# Fitting a minibinder to a Pseudomonadota tail protein

The target is a tail protein from Pseudomonadota, or possibly one domain of it. Its site spans helices and adjoining loops, where hydrophobic side chains lie among acidic ones.

Target sequence: MASTYITATGDALDLICLRAYGVQAGAVAQVLEANPEIADIAHRLPAGVEIILPDLAVQDQARQPVRLWD

Starting minibinder, 87 residues: DMRFIKRSAKNLSRRKLIIEIHKNMDELERILKENPSEEIEEEVEEDLREFIKENDAKEEFERHLSFFKRLYSPKLYKIVVKVLAQQ

Predicted complex (target, then binder):
Amino acid sequence: MASTYITATGDALDLICLRAYGVQAGAVAQVLEANPEIADIAHRLPAGVEIILPDLAVQDQARQPVRLWD
Amino acid sequence: DMRFIKRSAKNLSRRKLIIEIHKNMDELERILKENPSEEIEEEVEEDLREFIKENDAKEEFERHLSFFKRLYSPKLYKIVVKVLAQQ
Repeated sequence: MASTYITATGDALDLICLRAYGVQAGAVAQVLEANPEIADIAHRLPAGVEIILPDLAVQDQARQPVRLWD
Repeated sequence: DMRFIKRSAKNLSRRKLIIEIHKNMDELERILKENPSEEIEEEVEEDLREFIKENDAKEEFERHLSFFKRLYSPKLYKIVVKVLAQQ
């Protein structure tokens, strides 16, 4: 199930992905596919933008390379 | 023969091109992490150069450089900067 995030001043998509999924590379591209209209401003988002946070491909989100915790 | 990324982003809208750039950068980063050799770095550089040339993507890479610096390893970032300087 996808979720929605409303941006705040100073947000960038890589940091949003880090907070939401625990990863940056790989997640940014998938989020951009779900939000193509923000592609050109993803590096510095204004406040109040609605971002769809899709369920990522299993290996990138649910199966992070060997979880750091036990 | 030794292609790591697709060059099929031609004629995409600007936003679709940006998305394809991110997907290609993700793949190149993965390849460099898995294959830390000078030969692979040269292949990555060539693939990137050809992608930028075929898709006229120099400006889009330049516009997003600070983002790529944060998102990707220093090794890949240096390759991007090098390729852009050669265009």

However plausible they seem, all the structures and binding effects here are computed predictions, not measurements.

The starting binder meets the site mainly through two helices. On helix 1, R14 and R15 form salt bridges with target D40, and K23 forms one with target E33. Between them, binder I18, I19 and H22 cover a strip of the target running from V28 to D40. On helix 3, F67 rests against target D14, V28 and H43, R70 pairs with target D14, and L71 touches target Q24, A25 and V28.

Each variant is made from, and compared with, the best design so far, called the baseline.

## The loop around target D40

Variant 1. Binder R15, on helix 1, hydrogen-bonds to the backbone of target E37, lies against E37 and A39, and pairs with D40. What does R15F do?

Result: Predicted affinity increases, and R15F enters the baseline. The ring lies across target P36, E37, A39 and D40, while binder F67 gains contact with target A42. Broader packing on the loop may compensate for the lost polar bonds.

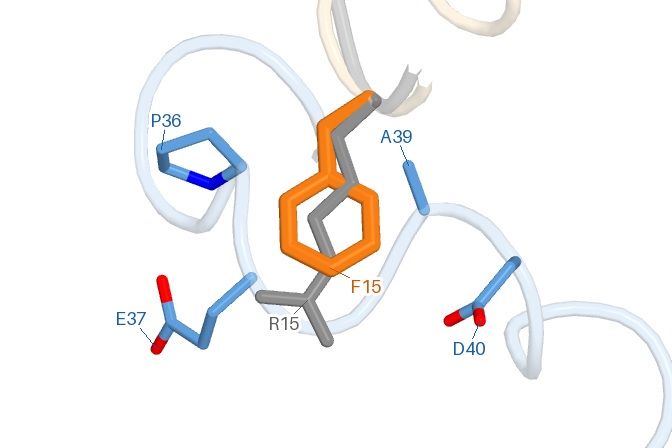
R15F beside target P36, E37, A39 and D40, with the old binder laid onto the new pose, the old side chain gray, the new one orange and target residues blue. Each close-up shows one of several predicted models, with close polar atoms joined by dashes; the description keeps to bonds found in a majority of the models.

Variant 2. Binder H64, on helix 3, only grazes target A39, D40 and H43. How does H64F fare?

Result: It ranks worse and is dropped. F64 settles against target A42 and H43, and binder H22, R63 and F67 gain contact with target V28, H43 and A12, respectively. However, binder R14 loses its salt bridge to target D40, and binder I19 leaves target P36. In this baseline, those losses may outweigh the gains.

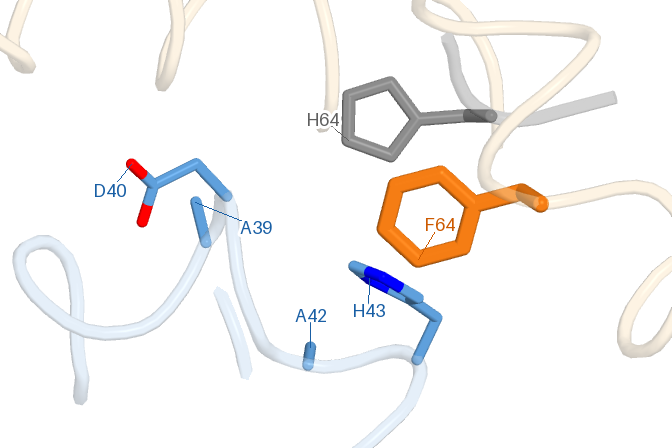
H64F with target A39, D40, A42 and H43.

## The middle of helix 1 and neighbouring helix 3

Variant 3. Binder H22, on helix 1, rests on target L32. What follows from H22M?

Result: The variant is a far poorer predicted binder, and H22 stays. No reliable pose emerges, so there are no new contacts to read. Possibly a flexible methionine cannot stand in for the flat, partly polar ring.

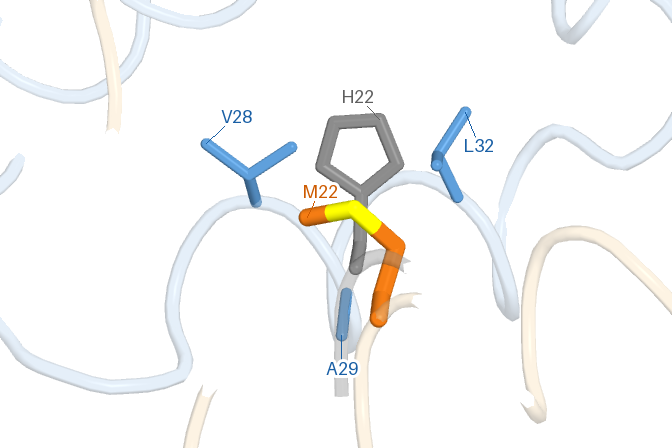
H22M with target V28, A29 and L32.

Variant 4. Binder I18, on helix 1, sits against target A39 and D40. What is the effect of I18Y?

Result: Predicted affinity decreases sharply, and the edit is discarded. The binder cannot be placed with confidence. A plausible reading is that tyrosine is too bulky for a position so close to the target loop.

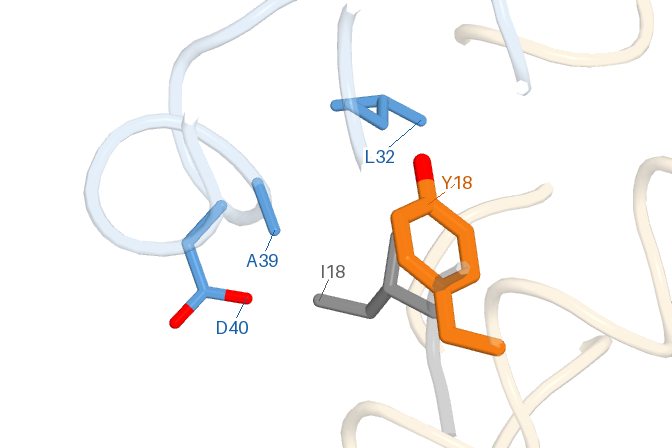
I18Y with target L32, A39 and D40.

Variant 5. Binder K23, on helix 1, forms a salt bridge with target E33. What happens with K23R?

Result: The predicted effect is strongly negative, leaving the pose uncertain, and K23 is retained. Arginine preserves the positive charge, so charge alone seems insufficient. The reach and smaller tip of lysine may matter too.

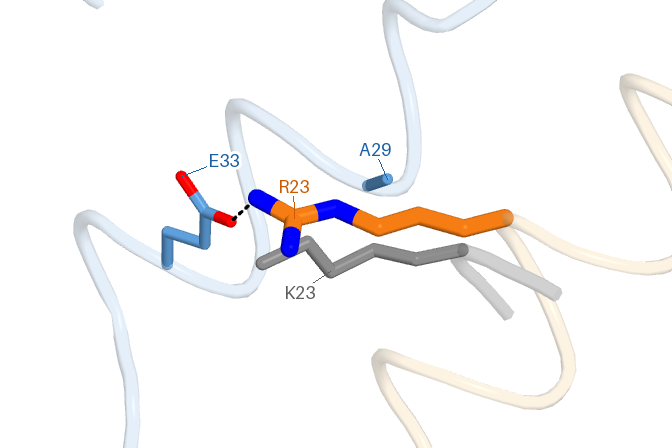
K23R with target A29 and E33.

Variant 6. Binder I18 still contacts target A39 and D40. How does I18V compare?

Result: It ranks far worse, with no dependable model of the complex, and I18 stays. Valine is only one carbon smaller than isoleucine. Taken with the tyrosine result, this suggests a close fit that tolerates neither added bulk nor a gap.

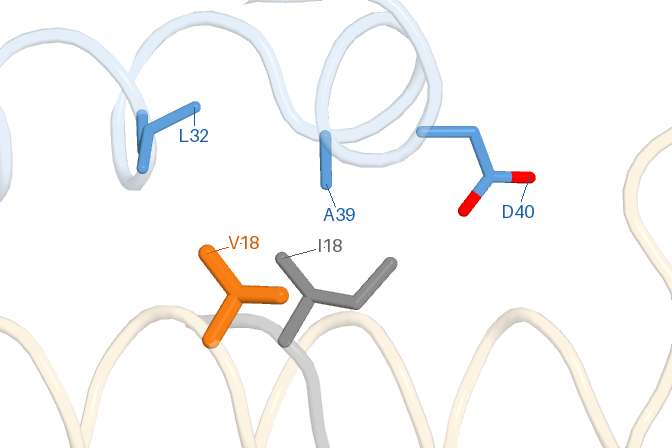
I18V with target L32, A39 and D40.

Variant 7. Binder K23 pairs with target E33, while binder F67, on helix 3, touches target D14, A42 and H43. What do K23N and F67H do together?

Result: Predicted affinity decreases greatly, and neither edit is kept. The binding geometry is unresolved. Asparagine removes a charge and histidine makes a hydrophobic contact more polar, so either or both could be responsible.

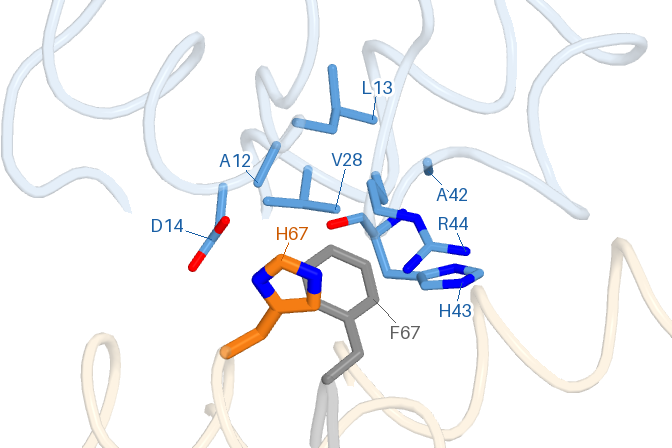
F67H among target A12, L13, D14, V28, A42, H43 and R44.

Variant 8. Binder I19, on helix 1, nestles against target L32, E33 and P36. What comes of I19Y?

Result: This is a much poorer predicted binder, without a trustworthy pose, so I19 remains. The patch may suit a compact aliphatic side chain better than a long ring tipped with a hydroxyl.

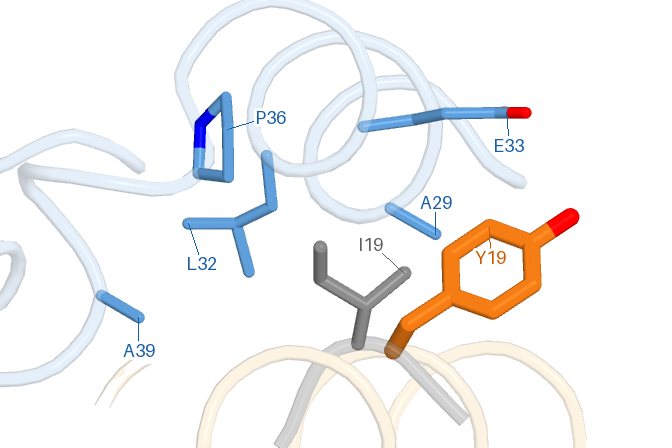
I19Y with target A29, L32, E33, P36 and A39.

Variant 9. Binder I18 meets target A39 and D40, and binder F67 meets target D14, A42 and H43. How does the combination of I18L and F67Y fare?

Result: It ranks far worse and is set aside, with no convincing placement on the target. Leucine moves the branch point of the side chain, and tyrosine adds a hydroxyl that may be hard to bury. Their effects cannot be separated here.

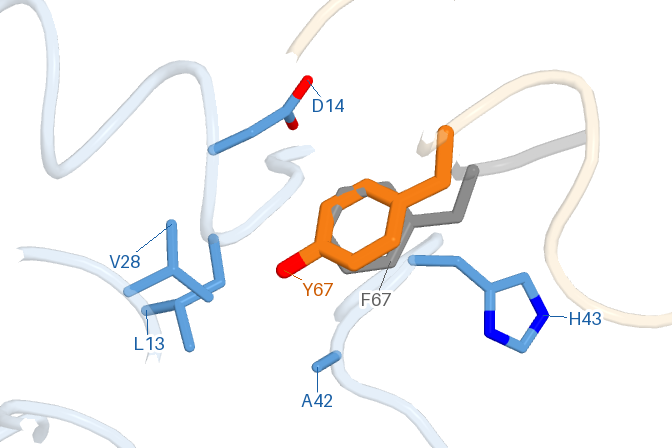
F67Y with target L13, D14, V28, A42 and H43.

Variant 10. Binder F15 covers target P36, E37, A39 and D40, while binder F67 lies on target D14, A42 and H43. What happens with F15R and F67M together?

Result: The predicted effect is positive, and both edits join the baseline. R15 recovers its hydrogen bond to the target E37 backbone and its salt bridge to D40, and M67 touches target D14 and H43. The binder repositions, bringing its H22 onto target V28 and its R63 and H64 onto target H43. A flexible methionine may let helix 3 settle more comfortably, although this comparison credits only the pair.

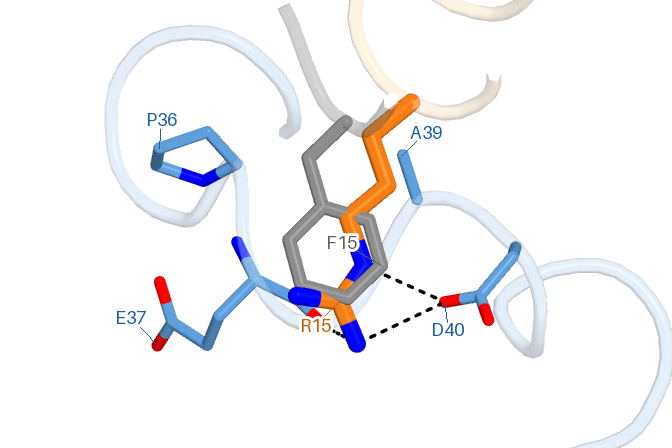
F15R with target P36, E37, A39 and D40.

## The rim and the supporting scaffold

Variant 11. Binder E27, on helix 1, makes only glancing contact with the target's R63. What does E27D do?

Result: Predicted affinity is essentially unchanged, and the baseline keeps E27. The pose moves, and the shorter aspartate has no lasting contact with the target. The original contact probably contributes little.

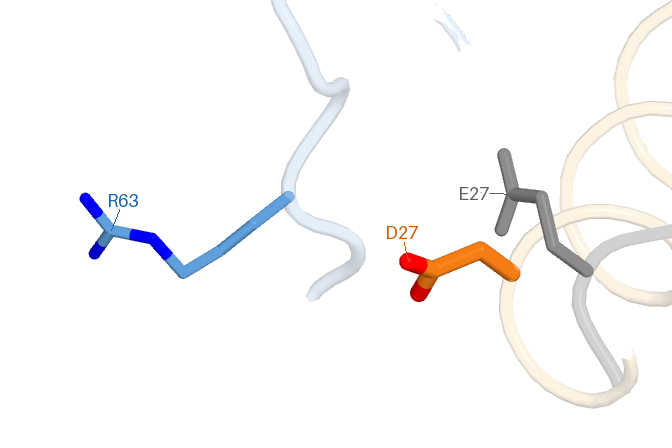
E27D with the target's R63.

Variant 12. Binder V83, on helix 4, has no consistent contact with the target. What is the effect of V83A?

Result: The variant is a better predicted binder and becomes the baseline. A83 makes no consistent contact either, though the pose changes. The contacts do not explain the gain, which might come from altered packing among the binder's own helices.

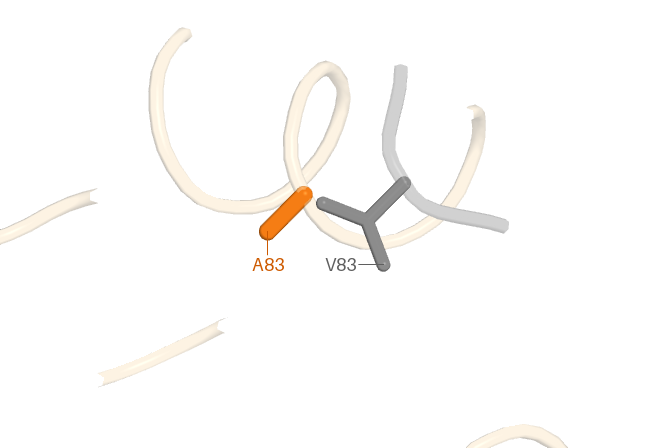
V83A, with no target residue close enough to draw.

Variant 13. Binder F61, on helix 3, has no regular partner on the target. How does F61M compare?

Result: Predicted affinity decreases, so F61 stays. The binder sits differently, and M61 also lacks a target partner. Any cause is presumably indirect, perhaps the loss of a ring that supports helix 3.

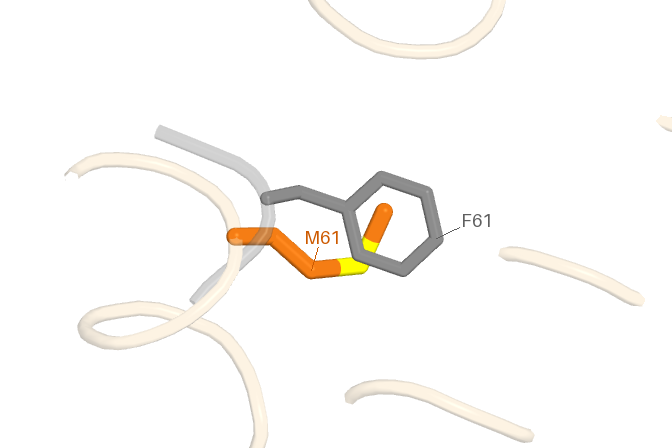
F61M, with no target residue near enough to show.

Variant 14. Binder R7, in a loop before helix 1, just brushes target W69. What follows from R7F?

Result: The predicted effect is negative, and the edit is dropped. F7 finds no stable contact with target W69 or anything else on the target. So faint a lost contact explains little, though leaving a hydrophobic ring on a loop may carry its own cost.

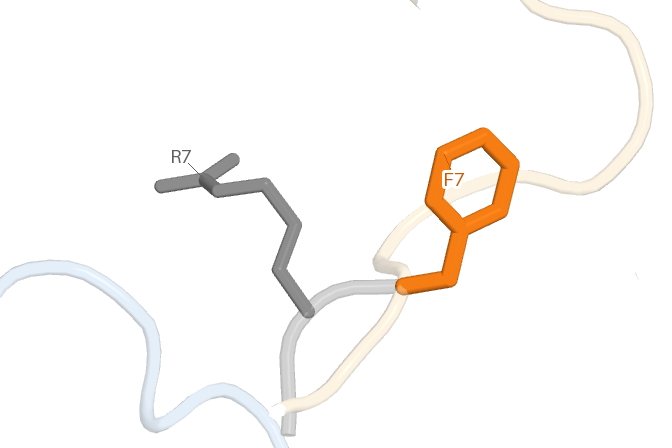
R7F, with the old binder laid onto the new pose and no target residue close enough to draw.

Variant 15. Binder K16, on helix 1, does not steadily touch the target. What happens with K16E?

Result: It ranks about the same, and K16 is retained. The pose adjusts, but E16 remains uninvolved in the interface, which is probably why reversing the charge matters so little.

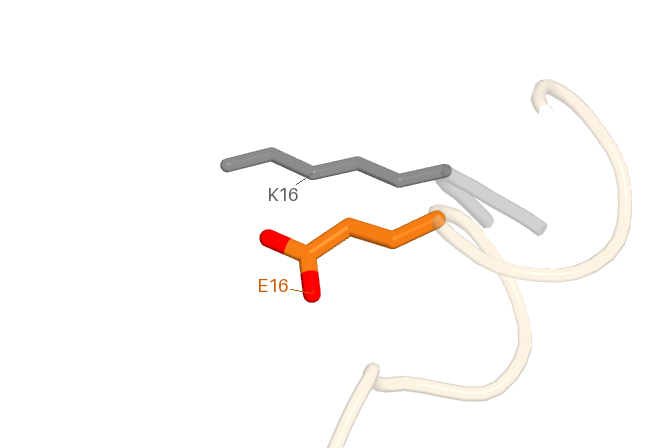
K16E, with no target residue within drawing range.

## Around target H43 and out to the edges

Variant 16. The baseline now carries R15, M67 and A83, and binder H64 leans on target H43. What does H64F do in this setting?

Result: Predicted affinity increases, and F64 is carried forward. The ring contacts target A42 and H43. As the pose changes, binder R63 gains a hydrogen bond to the target D40 backbone, and binder M67 reaches target L13. The same edit ranks worse in variant 2 despite touching the same residues, so its surroundings appear decisive. Methionine at nearby position 67 may leave room that phenylalanine does not, though binder positions 15 and 83 also differ.

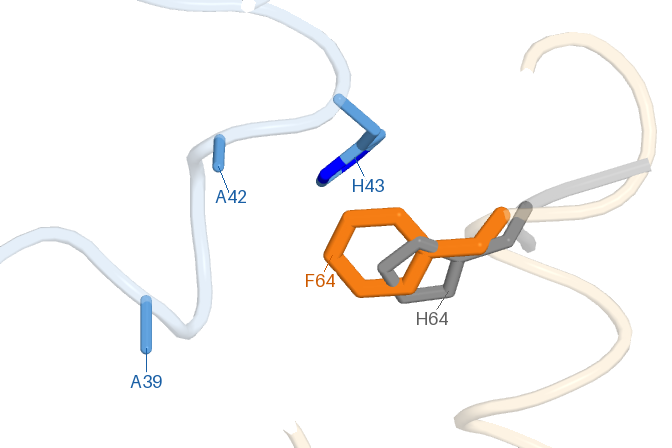
H64F with target A39, A42 and H43.

Variant 17. Binder R15 lies along target E37, A39 and D40, bonding to the E37 backbone and pairing with D40. How does R15Y fare?

Result: It is a poorer predicted binder, and R15 stays. In the altered pose, Y15 touches only target P36, which binder I19 no longer reaches, although binder R63 gains a salt bridge to target D40. Unlike phenylalanine in variant 1, tyrosine seems to give up the polar bonds without broad packing in return. Either its hydroxyl or the changed baseline could account for the difference.

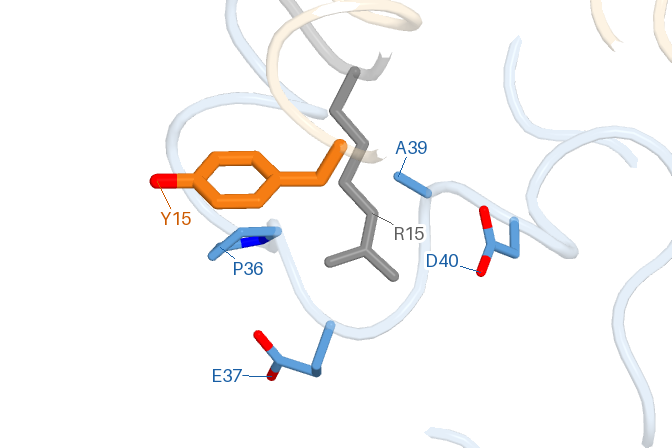
R15Y with target P36, E37, A39 and D40.

Variant 18. Binder M67 rests against target L13, D14 and H43. What is the effect of M67F?

Result: Predicted affinity decreases steeply, so M67 remains. F67 keeps those partners and adds target V28, but binder H22 loses target A29 and binder L71 loses target D14. This single edit shows that methionine is favored in this baseline. As in variant 2, phenylalanines at both 64 and 67 may crowd each other and disturb the surrounding fit.

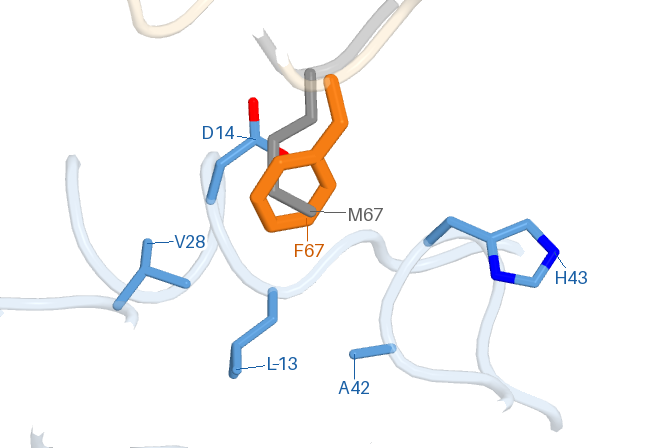
M67F with target L13, D14, V28, A42 and H43.

Variant 19. Binder R3, in the N-terminal loop, skims target L68 and W69. What comes of R3K?

Result: The predicted effect is neutral, and the baseline keeps R3. The binder moves, and K3 holds no persistent contact with the target. These marginal contacts appear to count for little.

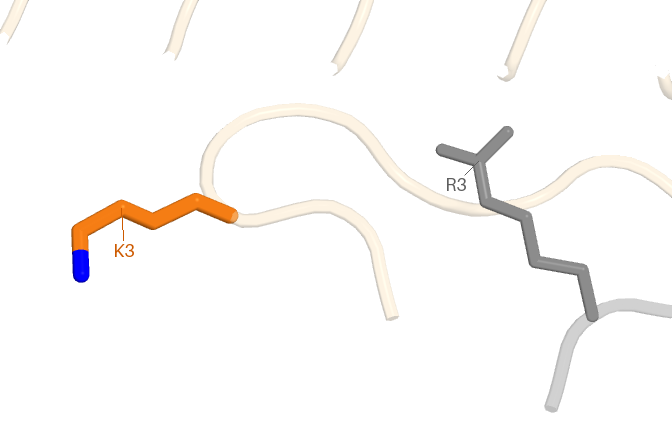
R3K, with the old binder laid onto the new pose and no target residue near enough to show.

## The interface as a whole

The best design is variant 16, which ranks far better than the start and has a confidently predicted interface. It carries H64F, F67M and V83A, with position 15 back at its original arginine.

Final sequence: DMRFIKRSAKNLSRRKLIIEIHKNMDELERILKENPSEEIEEEVEEDLREFIKENDAKEEFERFLSMFKRLYSPKLYKIVVKALAQQ

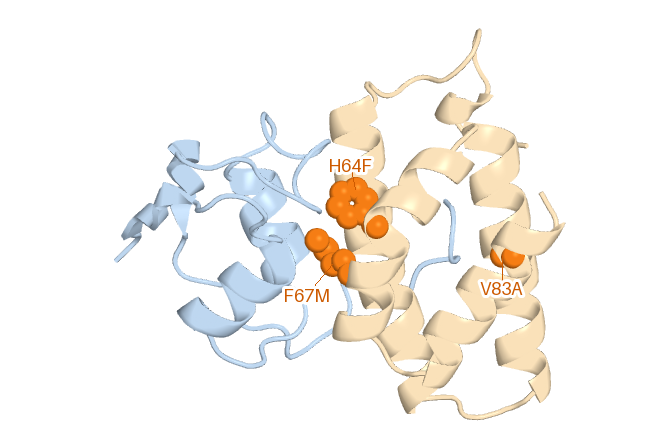
The whole final complex, with the target pale blue, the binder pale orange and the side chains changed by H64F, F67M and V83A as orange spheres.

On binder helix 1, the predictions favor closely fitted side chains flanked by positive charges. I18 suits target A39 and D40, I19 suits target L32, E33 and P36, and H22 covers target V28, A29 and L32. At one end of this strip, binder K23 pairs with target E33. At the other, binder R15 engages target D40 and the E37 backbone, although phenylalanine there ranks better in the starting design. Farther along the helix, binder N24 and I31 touch target W69 and L68, respectively, but neither is tested by an edit.

On binder helix 3, the predictions favor phenylalanine at 64, against target A42 and H43, together with a flexible methionine at 67, against target L13, D14 and H43. Around them, binder R63 bonds to the target D40 backbone, binder R70 pairs with target D14, and binder L71 rests on target D14 and V28. Away from the interface, alanine is preferred to valine at binder position 83, and phenylalanine to methionine at 61.

The predictions argue against resizing the binder's isoleucines at 18 and 19, against methionine at 22 or arginine at 23, and against tyrosine at 15 or phenylalanine at 7 in the settings tried. They also disfavor phenylalanine at both 64 and 67, so these neighbouring positions are best chosen together.